The target is an RNA-binding protein from an unclassified Candidatus Bathyarchaeota archaeon, possibly just one domain of it.

Target sequence: MAELRESLGLDLEEFFGTKPRIELLETRDCEVFLSNGKAVLLRMDDNIVPTLLFDEYLPLLPRVVVDMGAIPHICNGADVMAPGILRVEGEFSKDDLVLVVDERHGRPLAVGRALTDSETVKSAKHGRVVKNLHYVGDKIWKTLKKI

Starting nanobody, numbered sequentially along the chain: QVQLQESGGGLVQAGGSLRLSCAASERTFSFFAVGWFRQGPGKEREFAAAILMLGGVRYYADSVKGRFTISRDNDKNTVYLQMNSLKPDDTAVYYCAADRYFRPDRIPKPDGYEYWGQGTQVTVSS

Structure prediction before any mutation:
């Protein structure tokens, strides 16, 4: 397999200020890309998703702020439902990535894919609006924390 | 090597709309930042809009916010700039630019982008 840069067109030097050492960790469910030993990207099928450890990238994502009642569900893999959303910060379109955060501290809970645009999410009263792709406590998260 | 090809420019009446496209030659475009810059007659090249291909994070210059919309099609390695409510001041050569990686503080800076297209002329008549 070609190295990460050739495979993904990825160049992480500007994020880290140095030329990073890129490694690939293959698991049963996905491929994990490490930059200087830190897991930064997941490849699930044809989708590339930043990990919840990619601290330099996550702040760039628009945010969906959820109430305290939604947290246990999201951290158990549930998609984000419209009633659980307190507000949206930033703009996004359908299929964009968003960061799901808690209301108290803005802590990242999950990386999700928007099922509709941000304006529709702001006005939605019902239904599933963000697909949960990767969350605190999932199988990948637990694996990455032990590395 | 990334090659960028702009299209969709032309002549339009004030208040009209145009959609610019920027097609990339590389299938590994997914982590690139792609920006649109424009250069009017006698002016310096200025930032209009940018998108991170990973995740779809978008940035706009104040002068176009609310009128221009940047979007992407991952399957086609293409970025679009939908320009609505066009004004004569929007007349410029529009350039697509891409960088393999960027930081937010470099988004409005042309020197932060490694690859450039040849440009497409947009002319807005009154």
């Amino acid at each position: 397999m070609a190295e990460l840069r050739e495979s993904l067109g990825l160049d992480l030097e500007e994020f880290f200020g140095t030329k990073p050492r890129i490694e690939l960790l293959e698991t049963r469910d996905c491929e994990v890309f490490l930059s200087n030993g830190k897991a930064v990207l997941l490849r699930m099928d044809d989708n590339i998703v930043p990990t919840l450890l990619f601290d330099e990238y996550l702040p760039l994502l628009p945010r969906v702020v959820v109430d305290m009642g939604a947290i246990p569900h999201i951290c158990n893999g549930a998609d984000v439902m419209a009633p659980g959303i307190l507000r949206v910060e930033g703009e996004f379109s359908k299929d964009d990535l968003v960061l799901v955060v808690d209301e108290r501290h803005g802590r990242p809970l999950a990386v999700g894919r928007a099922l509709t645009d941000s304006e529709t999410v702001k006005s939605a009263k019902h239904g599933r609006v963000v697909k949960n792709l990767h969350y605190v406590g999932d199988k990948i998260w637990k694996t990455l924390k032990k590395i | 090597q990334v090659q960028l090809q702009e299209s969709g420019g032309g002549l339009v009446q004030a208040g009209g709309s145009l959609r610019l496209s920027c097609a990339a030659s590389e299938r590994t475009f997914s982590f690139f930042a792609v920006g649109w810059f424009r250069q009017g007659p006698g002016k310096e090249r200025e930032f209009a809009a940018a998108i991170l291909m990973l995740g779809g994070v978008r940035y706009y210059a104040d002068s176009v916010k609310g009128r221009f919309t940047i979007s992407r099609d991952n399957d086609k390695n293409t970025v679009y700039l939908q320009m609505n409510s066009l004004k004569p001041d929007d007349t410029a050569v529009y350039y697509c630019a891409a960088d393999r990686y960027f930081r937010p503080d470099r988004i409005p800076k042309p020197d932060g982008y490694e690859y450039w297209g040849q440009g497409t002329q947009v002319t807005v008549s009154s």

All structures and binding outcomes described here are computed predictions, not measurements.

The first variant carries V57M in CDR2 of the nanobody, and it ranks worse than the starting design. The valine rests against target L61, whereas the methionine reaches P62 instead. The pose shifts, and binder F31 loses target L10. A long, flexible side chain seems to sit less well on this loop than a compact one, and the valine stays.

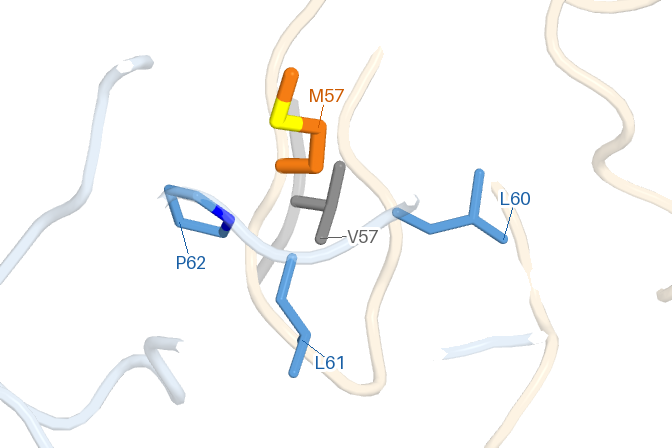
V57M near target L60, L61 and P62, with the old side chain in gray, the new one in orange and the target's residues in blue. Throughout, dashed lines are the polar contacts of just the one model drawn; the text counts only contacts that most of the models share.

F29S, in CDR1, is predicted to bind far better. The phenylalanine has no lasting contact with the target, and the serine only grazes target G9 and L10, so the gain probably comes from the accompanying shift in pose. Binder F31 gives up target L10, but F32 now lies against target F15, R100 forms a salt bridge with target E14, and Y101 meets target G17. Removing the bulky ring may let the loops settle against the helix that carries E14 and F15. This variant becomes the working design.

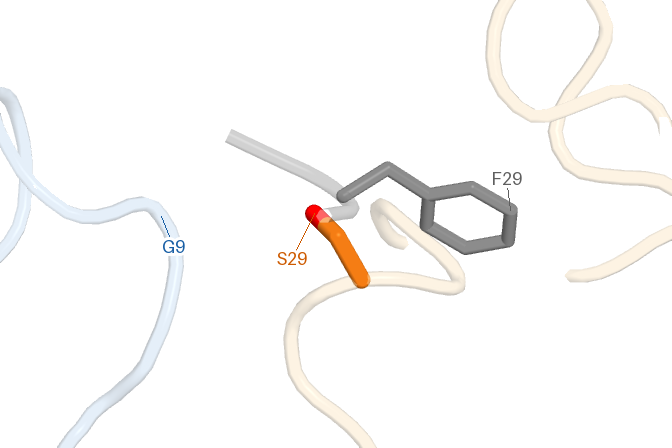
F29S with target G9.

With G55M in CDR2, the modelled interaction gets much weaker. The glycine makes a backbone-to-backbone hydrogen bond with L97, on a target strand, while the methionine variant cannot be placed on the target with confidence. Such a close main-chain approach likely leaves little room for a side chain, and may need backbone angles that glycine adopts most easily.

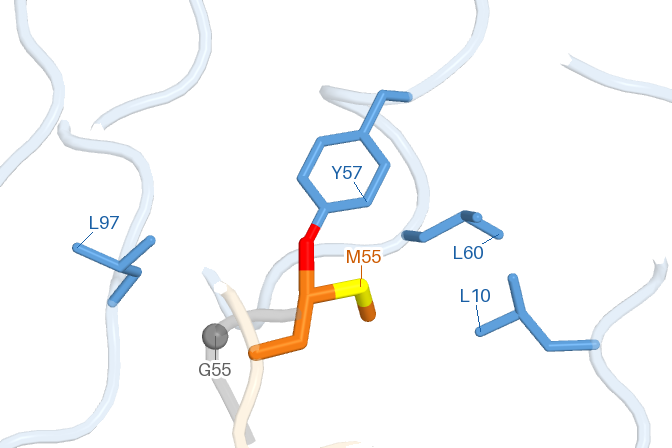
G55M among target L10, Y57, L60 and L97.

The predicted effect of F31L, in CDR1, is negative. In the working design this phenylalanine has no stable partner on the target, and the leucine merely brushes target L10. The contacts do not explain the loss, and F31 is retained.

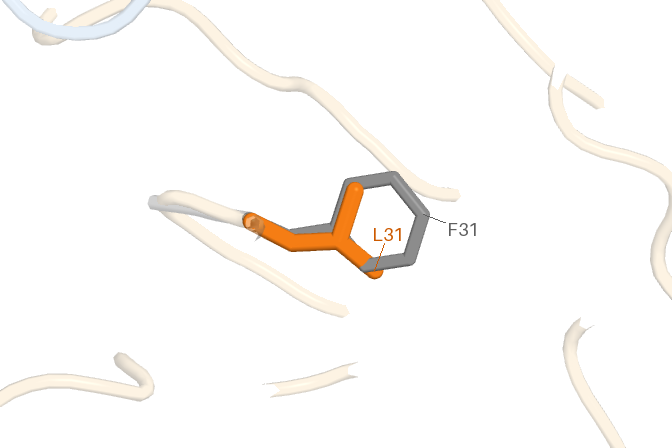
F31L, with no target residue close enough to be drawn.

The next variant combines S30F and F31R in CDR1, L52A in CDR2 and Y101F in CDR3. It ranks far worse, and no reliable pose emerges. In the working design, S30 shares a backbone hydrogen bond with target G9, L52 leans on target L60, and Y101 lies against target E14 and G17, while F31 has no regular contact. Trimming the leucine could cost hydrophobic contact, and a ring at position 30 could crowd the target loop, but the mutations cannot be judged separately.

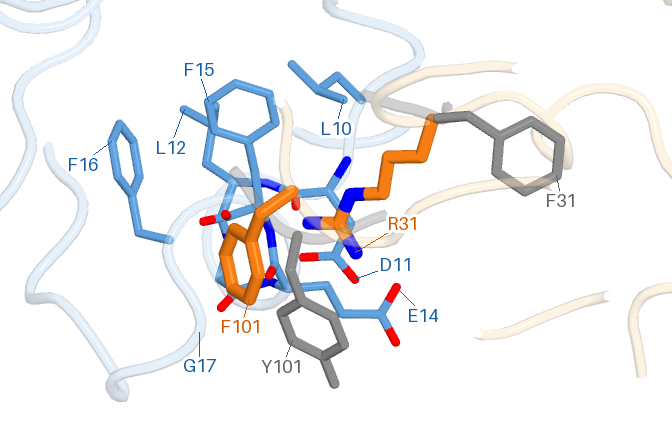
Y101F and F31R laid onto the working design's pose, beside target residues L10 through G17.

S29I and S30I in CDR1, together with L54M and V57W in CDR2, are predicted to diminish binding sharply. Again the placement is uncertain, so only the old contacts can be read. The two serines lie by target G9, and binder V57 covers target L60 and L61. Binder L54 nestles against target I48, P50 and Y57 and also makes a backbone hydrogen bond to that tyrosine. The added bulk may be more than these sites can hold, though no single mutation can be blamed.

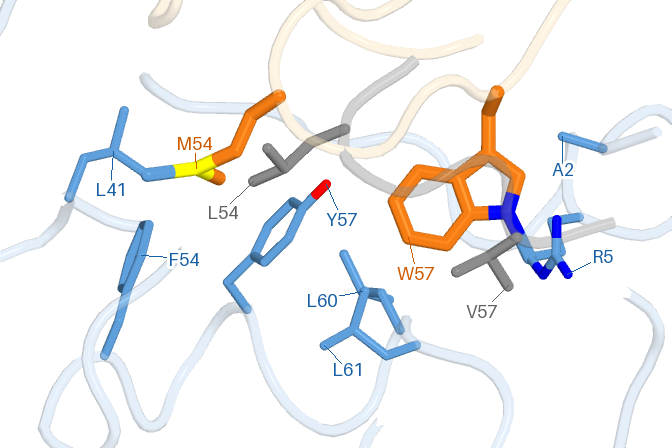
L54M and V57W with target A2, R5, L41, F54, Y57, L60 and L61.

F102Y adds just a hydroxyl to a ring in CDR3, yet it is predicted to bind far worse. The phenylalanine sits among target F15, F54, E56, Y57 and L60, and its backbone hydrogen-bonds to that of F15. The tyrosine keeps the backbone bond and gains a hydrogen bond to the main chain of target E56, but it no longer fits snugly against F54 and E56. This largely aromatic pocket appears to prefer an apolar ring, and the new bond evidently does not make up for the altered fit.

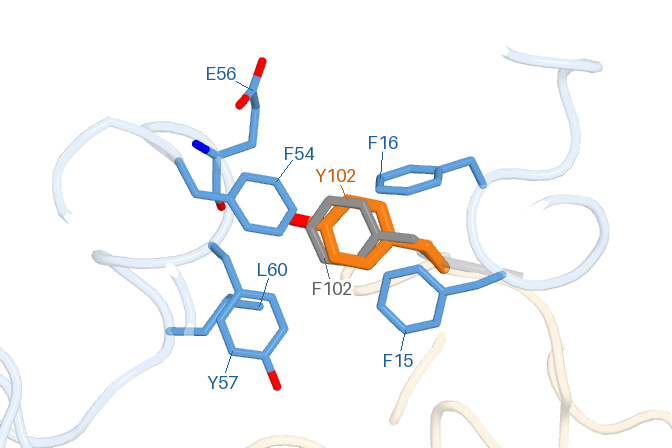
F102Y surrounded by target F15, F16, F54, E56, Y57 and L60.

R58Y, in CDR2, leaves the ranking essentially unchanged. The arginine hydrogen-bonds to target S93 and forms a salt bridge with D96. The tyrosine lies against target F92 and D96 and hydrogen-bonds to the aspartate, while binder L54 slips off target P50. One set of interactions seems to substitute for the other, which suggests that a positive charge is not essential here. The working design keeps its arginine.

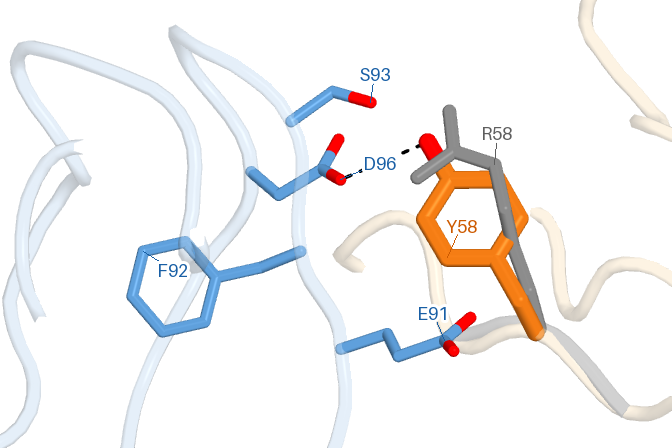
R58Y next to target E91, F92, S93 and D96.

With F102L in CDR3, the modelled interaction gets weaker. The leucine preserves the backbone bond to target F15, and binder R100 gains a backbone bond to the same residue. Its side chain reaches target F16, F54 and Y57, but lacks the ring's contacts with F15, E56 and L60. Taken with the tyrosine result, this suggests that the pocket selects for shape as well as hydrophobicity, with leucine filling too little of it.

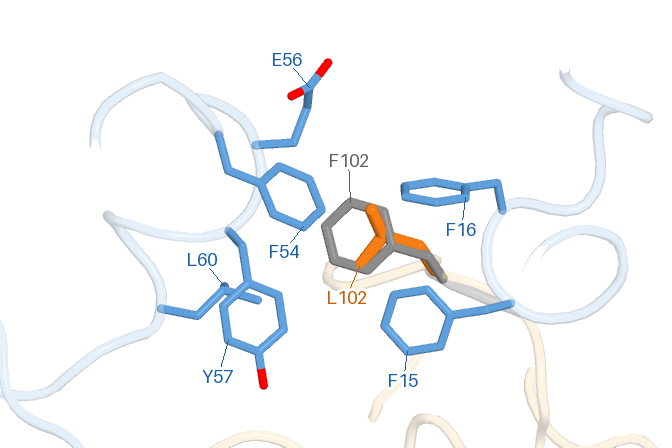
F102L with target F15, F16, F54, E56, Y57 and L60.

F32H, in CDR1, also ranks worse. The histidine still lies against target F15, as the phenylalanine does, but binder L52 loses its hold on target L60. A smaller, more polar ring is probably a poorer partner for F15 and may support the neighboring hydrophobic contacts less well.

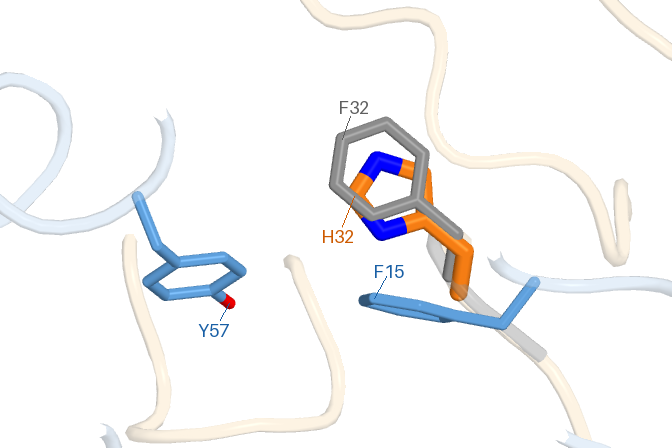
F32H beside target F15 and Y57.

Combining F31Y, L54V, G56Y and R100S, spread over all three CDRs, has a strongly negative predicted effect. The nanobody adopts a different pose. Binder V54 still meets target I48, P50 and Y57 and adds L41, but the backbone hydrogen bond to Y57 is gone. Binder Y56 lies on target P62 and D96, where the glycine only skims D96, and the previously unengaged position 31 now brushes target I48. At position 100, the salt bridge to target E14 gives way to a backbone hydrogen bond with target R43. The new contacts apparently do not compensate for the old arrangement, though which mutation displaces it is unclear.

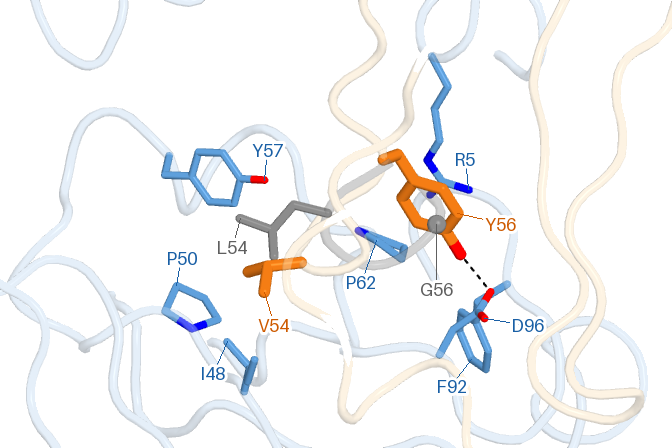
L54V and G56Y with target R5, I48, P50, Y57, P62, F92 and D96.

A variant with S30G, V57P, Y101E and E114A is predicted to bind much worse. It too docks differently. The backbone of binder position 30 pairs with target D46 instead of G9, and position 57 leaves target L60 and L61 for a glancing contact with target Y57. Position 101 moves from target E14 and G17 to the fringe of R43, while position 114 has no regular contact before or after. A glutamate at 101 might be repelled by target E14, but the mutations arrive together and that remains a guess.

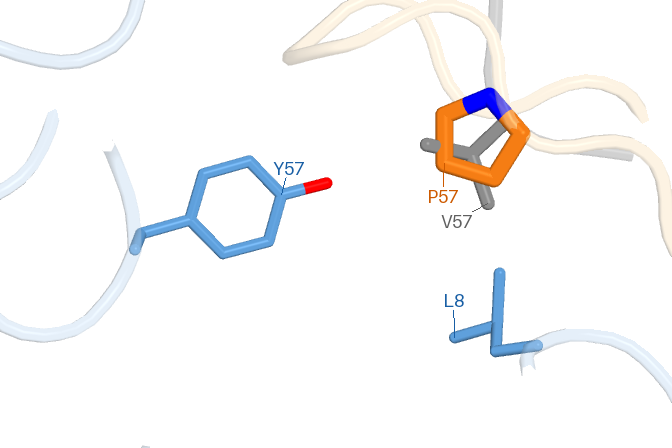
V57P near target L8 and Y57, with the old binder laid onto the new pose.

Y101K, in CDR3, is predicted to boost binding. The tyrosine rests on target E14 and G17, whereas the lysine only lightly contacts E14 and F15. Binder E114 also ends up near target E14, a pairing of like charges that should be unfavorable. Closer packing therefore does not explain the gain. More plausibly, a positive charge suits this acidic spot, even without a persistent salt bridge. The mutation joins F29S in the working design.

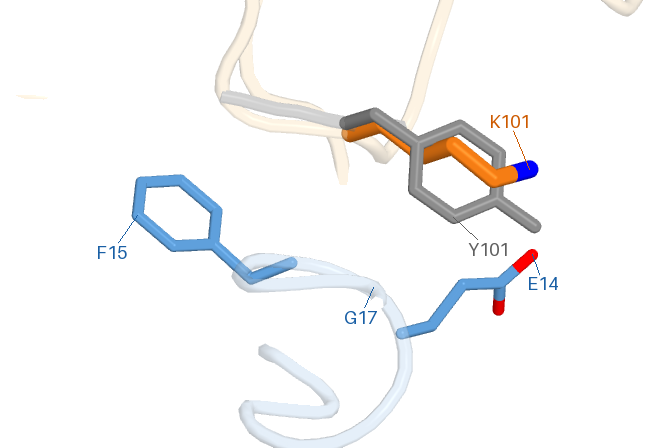
Y101K by target E14, F15 and G17.

L54R, in CDR2, ranks far worse. The leucine is tucked against target I48, P50 and Y57, with its backbone hydrogen-bonded to the tyrosine, and the arginine variant finds no dependable pose. Burying a long, charged side chain in this hydrophobic patch would be costly, which is the likely reason.

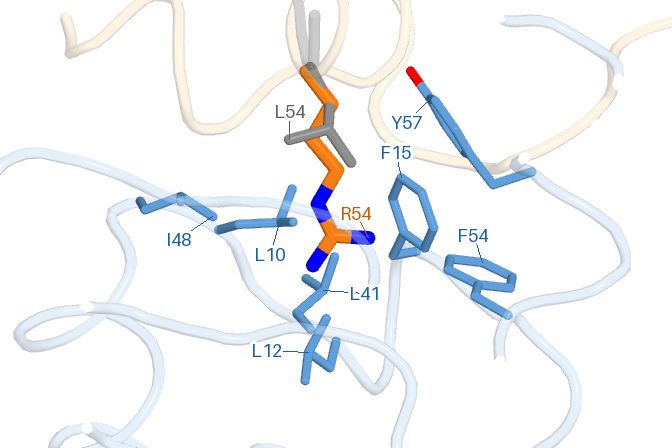
L54R laid onto the working design's pose, among target L10, L12, F15, L41, I48, F54 and Y57.

K109R, in CDR3, makes no appreciable difference to predicted binding. Neither side chain engages the target consistently, and the charge is conserved. Binder K101 does form a salt bridge with target E14 in this model, but the ranking does not improve, so the working design stays as it is.

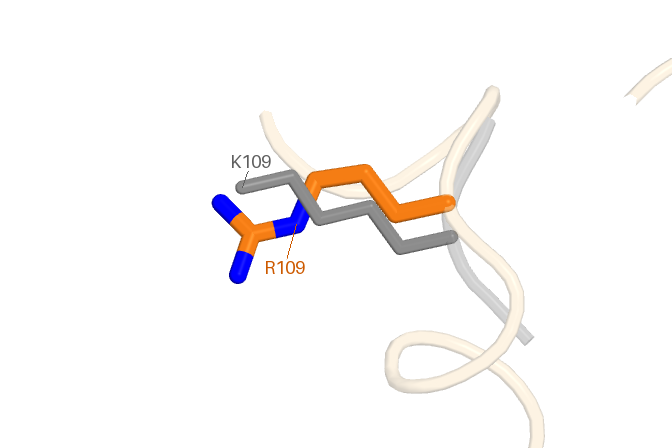
K109R, with no target residue near enough to be shown.

When F32M, G55P, G56D and E114N are introduced together, the modelled interaction gets far weaker. The complex is too uncertain to show new contacts. In the working design, F32 lies against target F15 and Y57, G55 bonds to the backbone of target L97, G56 grazes target D96, and E114 is near target E14. Proline has no amide hydrogen and restricts the backbone, so it could disrupt the pairing with L97, and an aspartate at 56 could repel D96. Any benefit from neutralizing E114 is hidden in the combination.

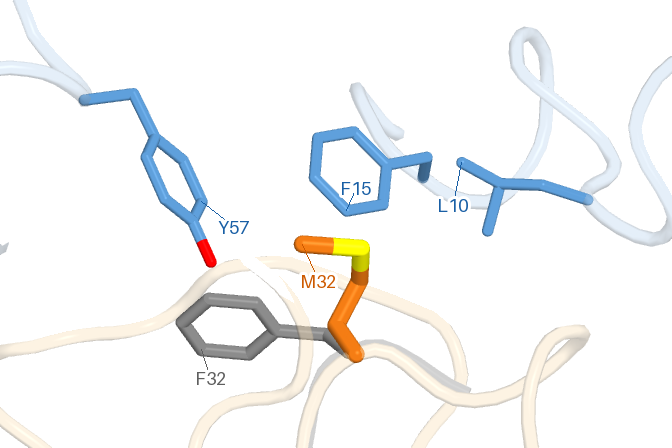
F32M laid onto the working design's pose, with target L10, F15 and Y57.

R58P, in CDR2, is predicted to diminish binding. The arginine's hydrogen bond to target S93 and salt bridge with D96 are replaced by contact with target E91, although binder V57 picks up target P62. Since tyrosine is tolerated here, the position seems to need a side chain that can reach out and donate a hydrogen bond, which proline cannot do. Proline may also strain the local backbone.

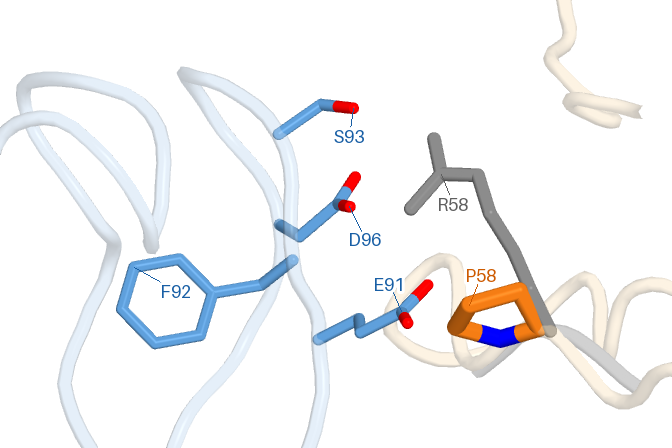
R58P alongside target E91, F92, S93 and D96.

The combination of T28I, V57P, R100K and K109R ranks better. Binder P57 keeps the valine's contacts with target L60 and L61 and extends them to P62. K100 preserves the arginine's close contact and salt bridge with target E14, while positions 28 and 109 have no consistent contact before or after. Elsewhere, binder F32 reaches target L60, and binder Y59 hydrogen-bonds to the backbone of that leucine. A compact, rigid proline could help seat CDR2 here, but it is never tested alone and also appears in a variant that ranks far worse, so the credit belongs to the set. All four mutations are carried forward.

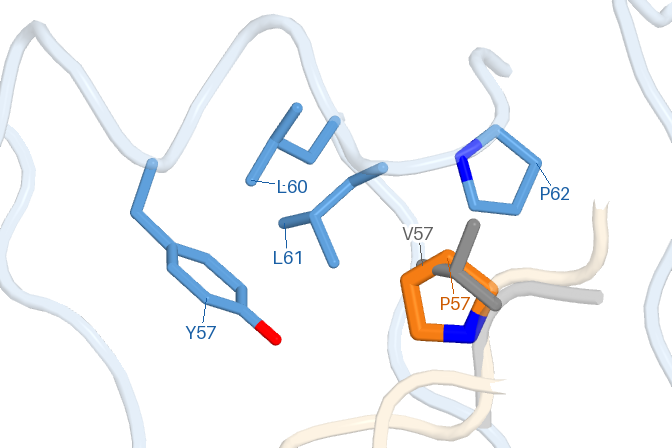
V57P against target Y57, L60, L61 and P62.

This is the best design of the run. It carries T28I, F29S, V57P, R100K, Y101K and K109R, ranks far better than the start, and has a confidently predicted interface.

Final sequence: QVQLQESGGGLVQAGGSLRLSCAASERISSFFAVGWFRQGPGKEREFAAAILMLGGPRYYADSVKGRFTISRDNDKNTVYLQMNSLKPDDTAVYYCAADKKFRPDRIPRPDGYEYWGQGTQVTVSS

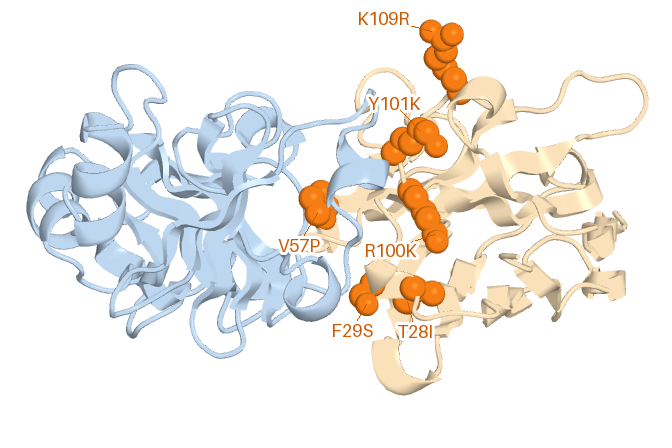
The whole final complex, with the target in pale blue, the binder in pale orange and the side chains that differ from the start as orange spheres.

The predictions favor a binder that covers the target's hydrophobic surface around F15, Y57 and L60 with closely fitting apolar side chains. Phenylalanine is preferred at binder position 102, where it fills the pocket that also includes target F16, F54 and E56 and bonds to the backbone of F15. Binder F32 contacts target F15, Y57 and L60, and both L52 and P104 lean on that leucine. CDR2 does best with leucine at 54 against target I48, P50 and Y57, glycine at 55 for the backbone bond to target L97, and a compact residue at 57 along target L60 to P62, followed by Y59 bonding to the L60 backbone.

Around this core, the models favor positive side chains at binder positions 100 and 101 near target E14, a long hydrogen-bond donor such as arginine or tyrosine at 58 facing target S93 and D96, and a small serine in place of the ring at 29. They argue against a hydroxyl or a smaller aliphatic side chain at 102, a polar ring at 32, leucine at 31, a positive charge at 54, methionine at 55 or 57, and proline at 58.